# Editing a two-helix minibinder against a DUF4352 protein

A tyrosine on a short helical stretch, just after an aspartate and a glutamate, was the landmark of this site on a DUF4352 domain-containing protein from Clostridium botulinum. All structures and binding effects here were computational predictions, not experimental measurements.

Target sequence: MTLNTPLLVETENGNYNLTIEGARATDNRNEFSEKEVKQVVFLDYTYENVSFDKDDLYIDEYAFQVLDDEGNVLDTYPVYDENRTPKDTPVGGKCKASGTFAVPTDSKNLNVTFVRGSQKVAKIIVPIN

Starting binder, 63 residues: EEEEEEEREEEIEKLLRAIEIVERKLARLEKYMEDGRRDARREYEDLLIYYIKLLFKLADIAK

Here is the predicted structure of the unmutated complex.
């Protein structure tokens, strides 16, 4: 899959589009988090429900397995972009969302895998800006 | 003194918004744990700890 290019995801329950838009570093930190970080990074994405009608479409940060440049599996980090909150999205709707990840290294990229259930659907390398 | 109260009110508002977001995420993670999704339990436990700290901070500020 390619940045800013919709990926058509075909499922037994209908279709949707997922677009990975980029990764944005932030200086925002959460004083209550014990996670070691050198960077906190928003992974920005948009999803569009084309014909997925089993339930409203919902894609949150837990649908992504994210590695840094050293291969560390990244945890989520409790800093949120309030303008990009995942939402239940009916057929014909779309949602701008973001997931936030703790990066313990000075990595330049996120290695992102989109996972549906136990299936690894797509992979992309996303530069951190 | 009026600036201090305004700052306190802004901090309370930030805490309330964060609590709302975290509560929704905890509910999602509970469902994901029931479905047996990978890492859901660890993510839930980490977020629950953060949630409890938010509640304590809110209680302390509201005194």
């Amino acid at each position: 899959m390619t940045l800013n290019t919709p990926l058509l995801v075909e499922t037994e329950n209908g279709n949707y589009n997922l677009t990975i838009e980029g990764a944005r570093a932030t200086d925002n930190r959460n004083e209550f988090s014990e996670k070691e970080v050198k960077q906190v990074v928003f992974l920005d994405y948009t999803y569009e429900n084309v014909s997925f009608d089993k339930d409203d479409l919902y894609i949150d940060e837990y649908a992504f397995q994210v590695l840094d440049d050293e291969g560390n599996v990244l945890d989520t980090y409790p800093v949120y972009d309030e303008n990009r909150t995942p939402k239940d999205t009916p057929v014909g709707g779309k949602c701008k969302a973001s997931g936030t990840f703790a990066v313990p290294t000075d990595s330049k990229n996120l290695n992102v895998t989109f996972v549906r259930g136990s299936q690894k659907v797509a992979k992309i390398i996303v530069p951190i800006n | 003194e009026e600036e201090e109260e305004e700052e306190r009110e802004e901090e309370i508002e930030k805490l309330l918004r964060a609590i709302e977001i975290v509560e929704r995420k905890l509910a999602r993670l509970e469902k994901y744990m029931e479905d047996g999704r990978r890492d859901a339990r660890r993510e839930y436990e980490d977020l629950l700890i953060y949630y409890i700290k938010l509640l304590f901070k809110l209680a302390d500020i509201a005194k």

The binder's two helices met around that landmark, target Tyr62. Helix 1 also lay against target Tyr80 and offered basic side chains to nearby acids, while helix 2 reached a target loop carrying Phe32. Each variant was built on and compared with the best design so far, called the reference.

## E11K

This edit reversed the charge of binder Glu11, a helix 1 residue with no steady target contact. It was predicted to be detrimental to binding and was dropped. The variant could not be placed on the target with confidence, so no contacts were available to explain the result.

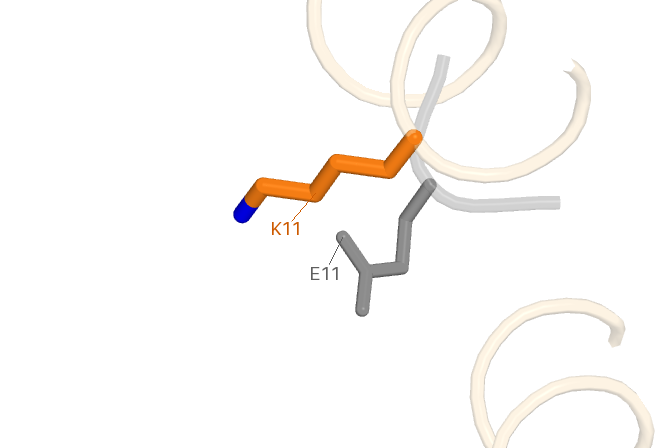
E11K, with no target residue near enough to draw; close-ups show the old side chain in gray, the new in orange and target residues in blue. The close-ups each come from a single predicted structure, whose polar contacts are dashed; the text goes by what most predictions agree on, which may be fewer bonds.

## L15V

Binder Leu15, also on helix 1 and without a lasting contact, became the smaller valine. The variant was computed to bind more strongly and became the reference. Val15 made no lasting contact either, and binder Leu54 came away from target Phe32, so the contacts did not account for the gain.

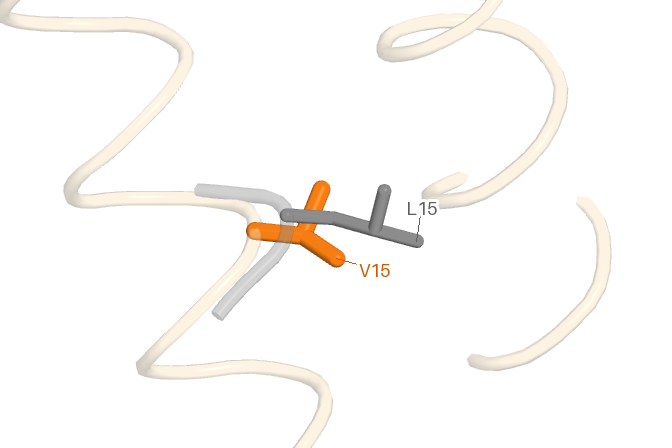
L15V, with no target residue close enough to be drawn.

## R37Q

Binder Arg37, in the loop between the helices, hydrogen-bonded to the backbone of target Tyr62. Replacing it with glutamine yielded a tighter binder in the model, and the edit was kept.

Gln37 preserved the bond, while binder Arg38 settled against target Val115 and binder Asp46 moved near the like-charged target Asp75. A backbone hydrogen bond needs no charged partner, so a shorter, neutral side chain could plausibly serve.

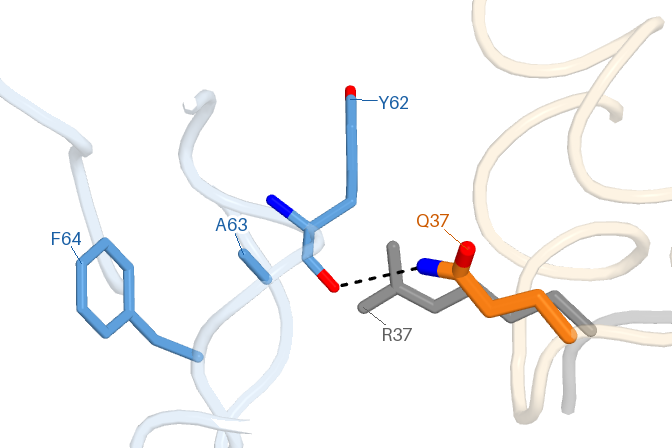
R37Q beside target Tyr62, Ala63 and Phe64.

## R38I

Next along the binder loop, Arg38 hydrogen-bonded to the backbone of target Phe64 and rested on Val115. With isoleucine there, predicted affinity came out behind the reference, which was retained.

Ile38 leaned on target Tyr62 instead. Binder Gln37 lost its backbone bond, and binder Asp46 its salt bridge to target Lys35. An isoleucine side chain cannot hydrogen-bond, and in this pose it apparently unsettled the loop.

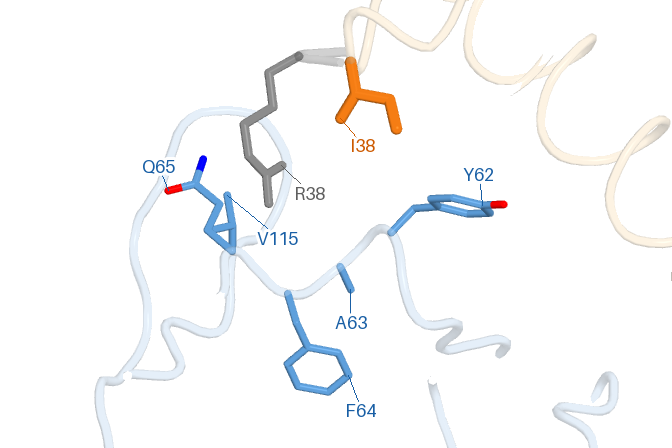
R38I with target Tyr62, Ala63, Phe64, Gln65 and Val115.

## E2P

Binder Glu2, at the start of helix 1, had no regular partner on the target. Proline seemed to help predicted binding and was carried forward. Pro2 had no partner either. Proline is often tolerated in a helix's first turn, where the backbone NH it lacks is not needed, but nothing at the interface explained the improvement.

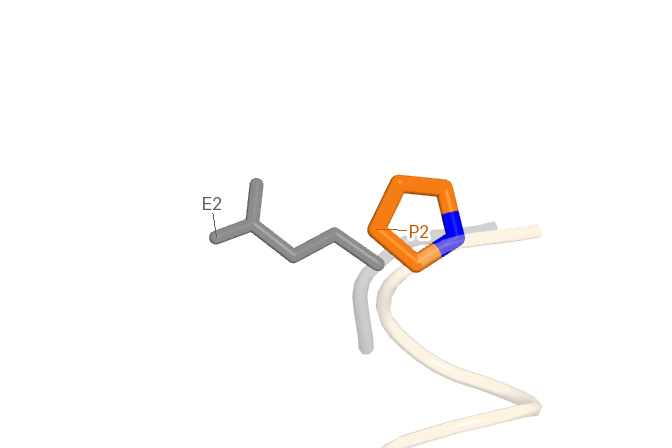
E2P, with no target residue within drawing range.

## R38I in the Pro2 background

In the updated reference, binder Arg38 lay against target Gln65. Changing it to isoleucine was predicted to be strongly detrimental, and the edit was discarded. Ile38 found no stable contact, and binder Gln37 again let go of the target Tyr62 backbone. The loop seemed to have given up its hold without finding another.

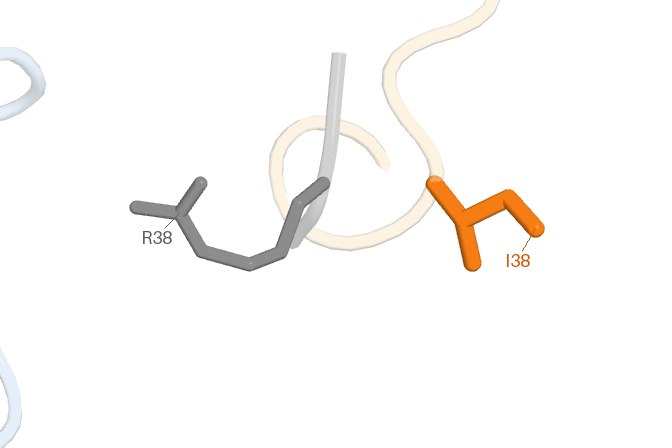
R38I, with the old binder laid onto the new pose and no target residue near enough to draw.

## K14F + K25H + K53R

On binder helix 1, Lys14 made no steady contact, while Lys25 formed a salt bridge with target Glu61 and lay on Tyr80. On helix 2, Lys53 touched target Phe32 and hydrogen-bonded to its backbone. The variant was computed to bind far more weakly and was set aside.

Phe14 found no partner. Arg53 kept the lysine's contacts and added a salt bridge to target Glu34. His25 touched target Tyr62 and Tyr80 but offered Glu61 only a hydrogen bond. That lost charge pair was a plausible cause, although this variant could not separate the edits.

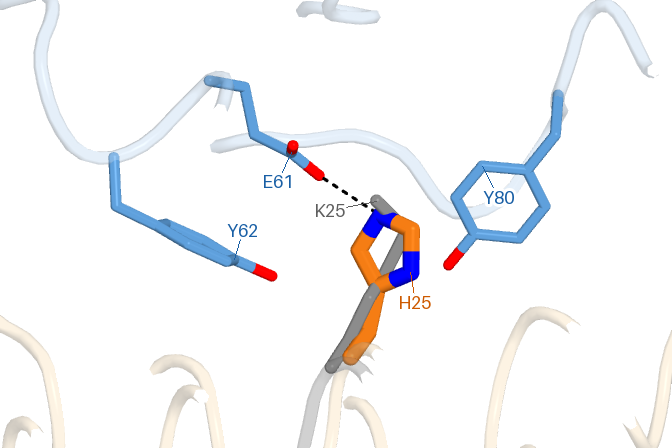
K25H with target Glu61, Tyr62 and Tyr80.

## L29R + Y32L + R42K

Binder Leu29 and Tyr32, late in helix 1, both pressed on target Tyr62, and Tyr32 also hydrogen-bonded to target Asp60. Binder Arg42, on helix 2, paired with target Asp75. Together the edits yielded a looser predicted binder and were not kept.

Arg29 formed salt bridges with target Asp60 and Glu61 but left Tyr62. Leu32 touched only Tyr62, and Lys42 held nothing steadily. Binder Arg28 also lost target Asp88, and the loop's contacts slipped. The new charge pairs apparently did not repay these losses.

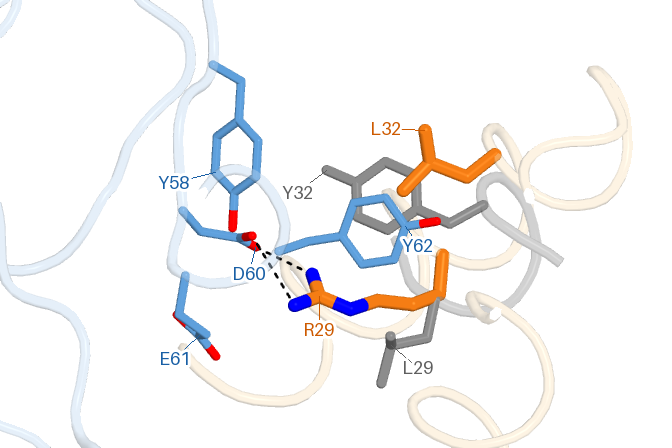
Y32L and L29R with target Tyr58, Asp60, Glu61 and Tyr62.

## E43N

Binder Glu43, on helix 2, rested on target Tyr62 and Thr76 and hydrogen-bonded to the side chain and backbone of Thr76, despite sitting near the like-charged Asp75. The asparagine variant fell behind the reference in computed affinity and was dropped.

Asn43 touched only target Tyr62, and binder Gln37, Arg38 and Asp46 lost contacts as well. Removing the repulsion probably did not compensate, in this pose, for a side chain that no longer reached Thr76.

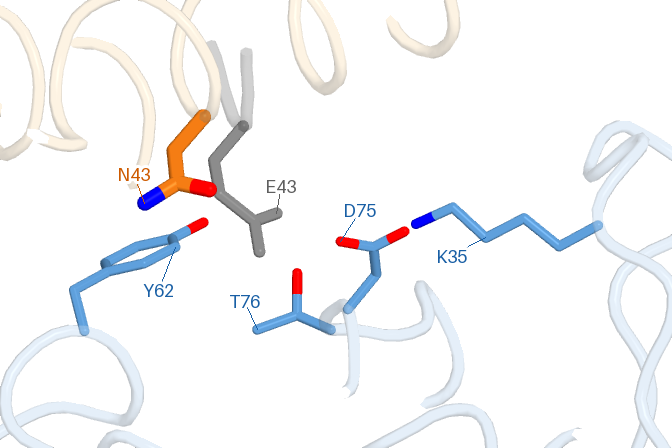
E43N with target Lys35, Tyr62, Asp75 and Thr76.

## I21L + Y32R + R42A

Binder Ile21 lay on target Tyr80, binder Tyr32 engaged Asp60 and Tyr62, and binder Arg42 paired with Asp75. The combination appeared to hurt predicted binding badly and was rejected. No reliable pose emerged. Disturbing several separate footholds at once may have been too much, but no single edit could be blamed.

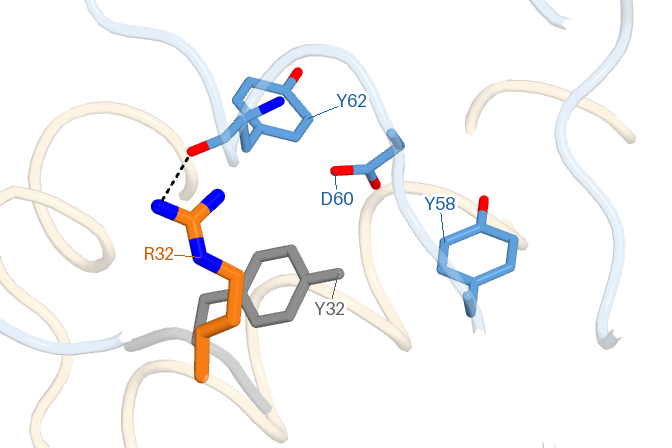
Y32R with target Tyr58, Asp60 and Tyr62.

## K25H

Here binder Lys25, which paired with target Glu61 and lay on Tyr80, was changed alone. Histidine was predicted to be highly detrimental, and the lysine stayed.

His25 again hydrogen-bonded to target Glu61 and touched Tyr62 and Tyr80. Histidine is shorter than lysine and mostly uncharged at neutral pH, so this acidic patch probably needed a full positive charge. The edit may also have been enough to explain the earlier result with K14F + K25H + K53R.

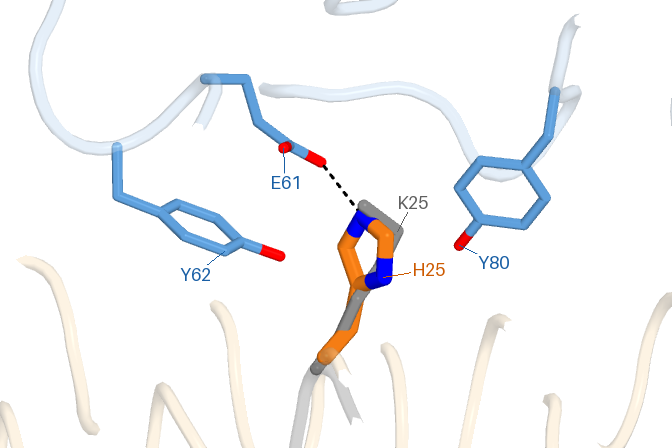
K25H beside target Glu61, Tyr62 and Tyr80.

## L29V + R42N + K57R

Binder Leu29 touched target Tyr62, and binder Arg42 paired with Asp75. Binder Lys57, late in helix 2, lay on target Phe32 and formed a salt bridge with Glu31. The variant was modelled as binding much more weakly and was discarded.

Its pose was too uncertain to read. Valine has less reach than leucine and asparagine cannot form a salt bridge, but these remained only possible causes.

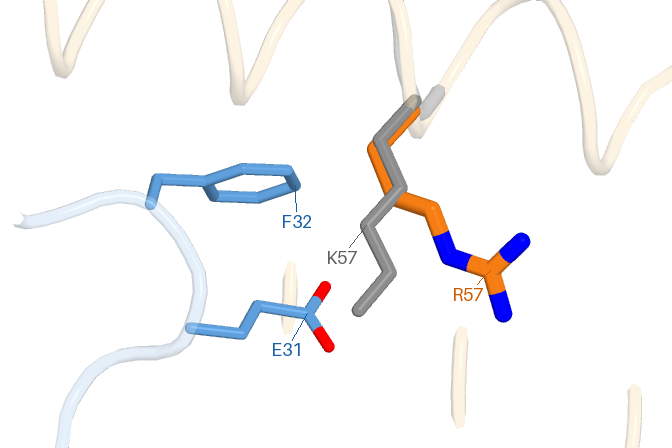
K57R with target Glu31 and Phe32, the variant laid onto the earlier design's pose.

## V22A + E43N + Y50F

Binder Val22 only grazed target Tyr80, and binder Glu43 held Thr76 and touched Tyr62. Binder Tyr50, midway along helix 2, hydrogen-bonded to target Asn30 and nestled against Asn30, Phe32 and Pro78. The edits gave a far looser binder in the prediction and were dropped.

Ala22 made no steady contact, and Asn43 again lost target Thr76. Phe50, lacking the hydroxyl, lost the bond to target Asn30 and also left Phe32. The setback exceeded that of E43N alone, suggesting a further cost from Y50F, V22A or both.

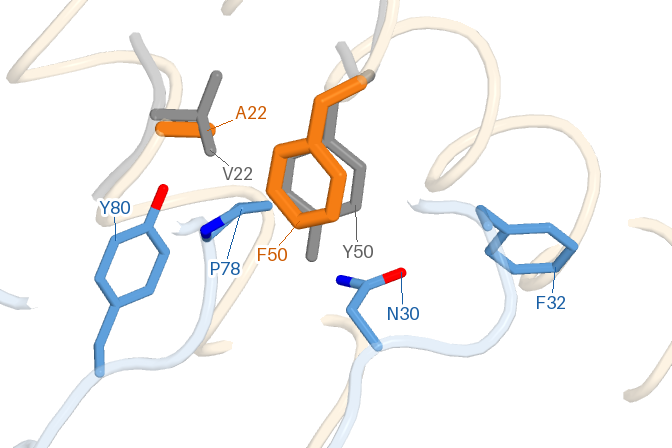
Y50F and V22A with target Asn30, Phe32, Pro78 and Tyr80.

## R17Q

Binder Arg17, on helix 1, lay against target Glu82 and formed a salt bridge with it. With glutamine, predicted affinity came out far behind, so the arginine remained. Gln17 merely brushed Glu82, and binder Asp46 lost target Lys35. The charge pair probably helped hold helix 1 in this pose.

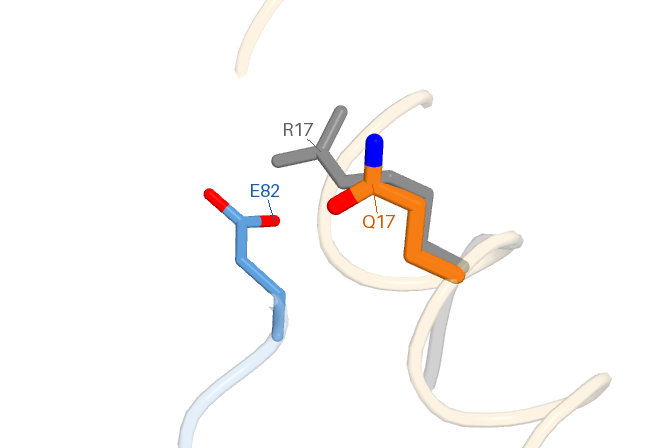
R17Q beside target Glu82.

## I21K + Y32K + R38N

Binder Ile21 rested on target Tyr80, binder Tyr32 on Asp60 and Tyr62, and binder Arg38 on Gln65. These edits seemed to damage predicted binding severely and were not kept. The model found no trustworthy placement. Lysines may have been poor substitutes for side chains that covered aromatic rings, though neither was tested alone.

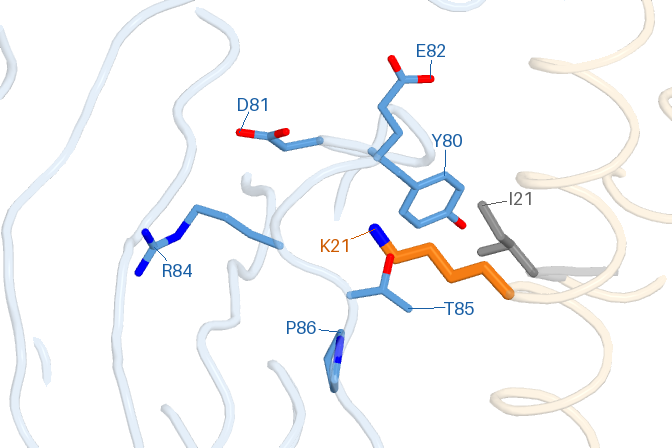
I21K with target Tyr80, Asp81, Glu82, Arg84, Thr85 and Pro86.

## E43M

Binder Glu43, which bonded to target Thr76 and touched Tyr62, became methionine. The edit was expected to be strongly detrimental and was rejected. Met43 kept only Tyr62, and binder Asp46 lost target Lys35. Methionine offered length without comparable hydrogen bonding, so reach alone did not seem enough here.

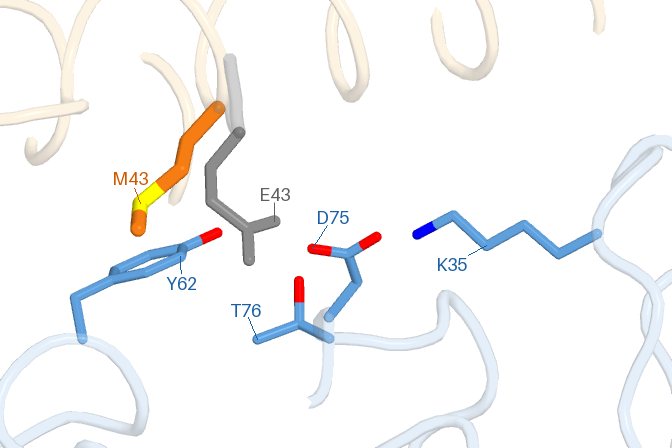
E43M with target Lys35, Tyr62, Asp75 and Thr76.

## K14F + R38I + E43N

Binder Lys14 had no steady partner, Arg38 lay on target Gln65, and Glu43 held target Thr76 and touched Tyr62. This variant was computed to bind more strongly and became the reference.

The pose shifted. Phe14 now lay on target Asn30 and Phe32, and binder Glu11 and Val15 also reached Phe32. Ile38 fitted against target Val115, Ser118 and Lys120, and its backbone hydrogen-bonded to that of Gly117. Asn43 touched only Tyr62. Among the losses was the salt bridge from binder Arg17 to target Glu82.

R38I and E43N had each fared worse alone, and K14F had appeared only in a losing combination. Together they apparently favored a different seating, in which new nonpolar packing outweighed lost polar contacts. No one edit could take the credit.

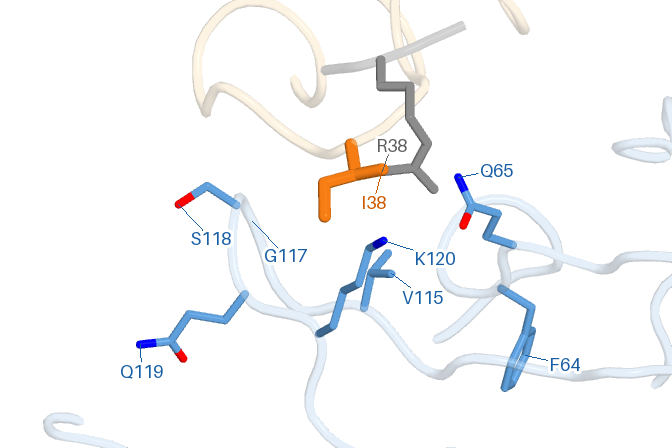
R38I with target Phe64, Gln65, Val115, Gly117, Ser118, Gln119 and Lys120.

## E11K + K53R + K57A

Binder Glu11 now touched target Phe32 and sat near the like-charged Glu31. Binder Lys53 paired with target Glu34, and binder Lys57 lay on Phe32. The edits yielded a tighter predicted binder and were kept.

Lys11 turned the repulsion into a salt bridge with target Glu31. Arg53 hydrogen-bonded to the Phe32 backbone and lay against Glu34, while Ala57 still touched Phe32. Binder Tyr50 regained its packing on target Asn30. E11K, unhelpful in the starting design, plausibly suited a pose that gave it an acidic partner, though its share was not isolated.

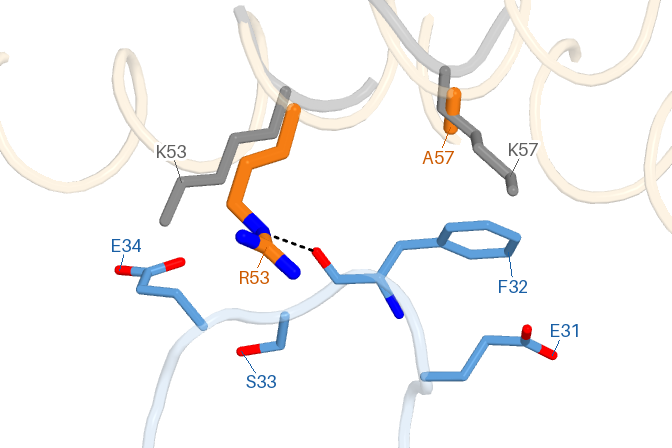
K53R and K57A with target Glu31, Phe32, Ser33 and Glu34.

## The final design

That last variant was the best overall, with a confidently modelled interface and predicted binding far better than at the start. It carried E2P + E11K + K14F + L15V + R37Q + R38I + E43N + K53R + K57A.

Final sequence: EPEEEEEREEKIEFVLRAIEIVERKLARLEKYMEDGQIDARRNYEDLLIYYIRLLFALADIAK

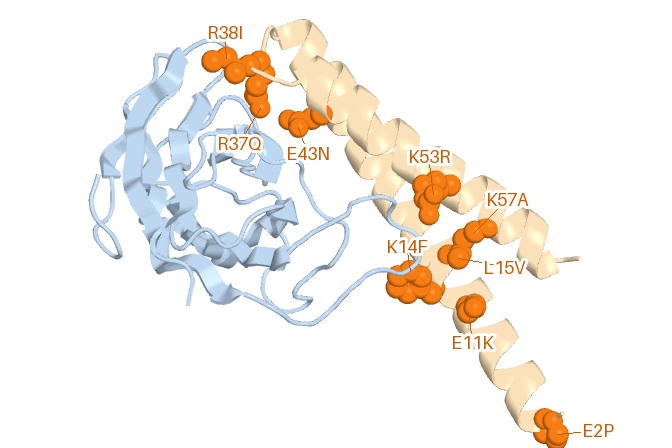
The whole final complex, with the target pale blue, the binder pale orange and side chains that differ from the start as orange spheres.

## What the target wanted

The predictions favored nonpolar cover for the target's aromatic rings: binder Leu29 and Tyr32 on Tyr62, Ile21 on Tyr80, and Phe14, Val15, Leu54 and Ala57 around Phe32. They favored positive charges facing its acids, most clearly binder Lys25 at Glu61, along with Lys11 at Glu31, Arg28 at Asp88 and Arg42 at Asp75. Hydrogen bonds ran from binder Tyr32 to target Asp60, Tyr50 to Asn30, Gln37 to the Tyr62 backbone and Arg53 to the Phe32 backbone.

The predictions argued against histidine at binder position 25 and against changing several established contacts among positions 21, 29, 32 and 42 together. Other preferences depended on the pose. The original seating favored binder Arg17, Arg38 and Glu43, whereas Ile38 and Asn43 were favored only together and alongside Phe14, with the loop resting against target Val115 and Gly117.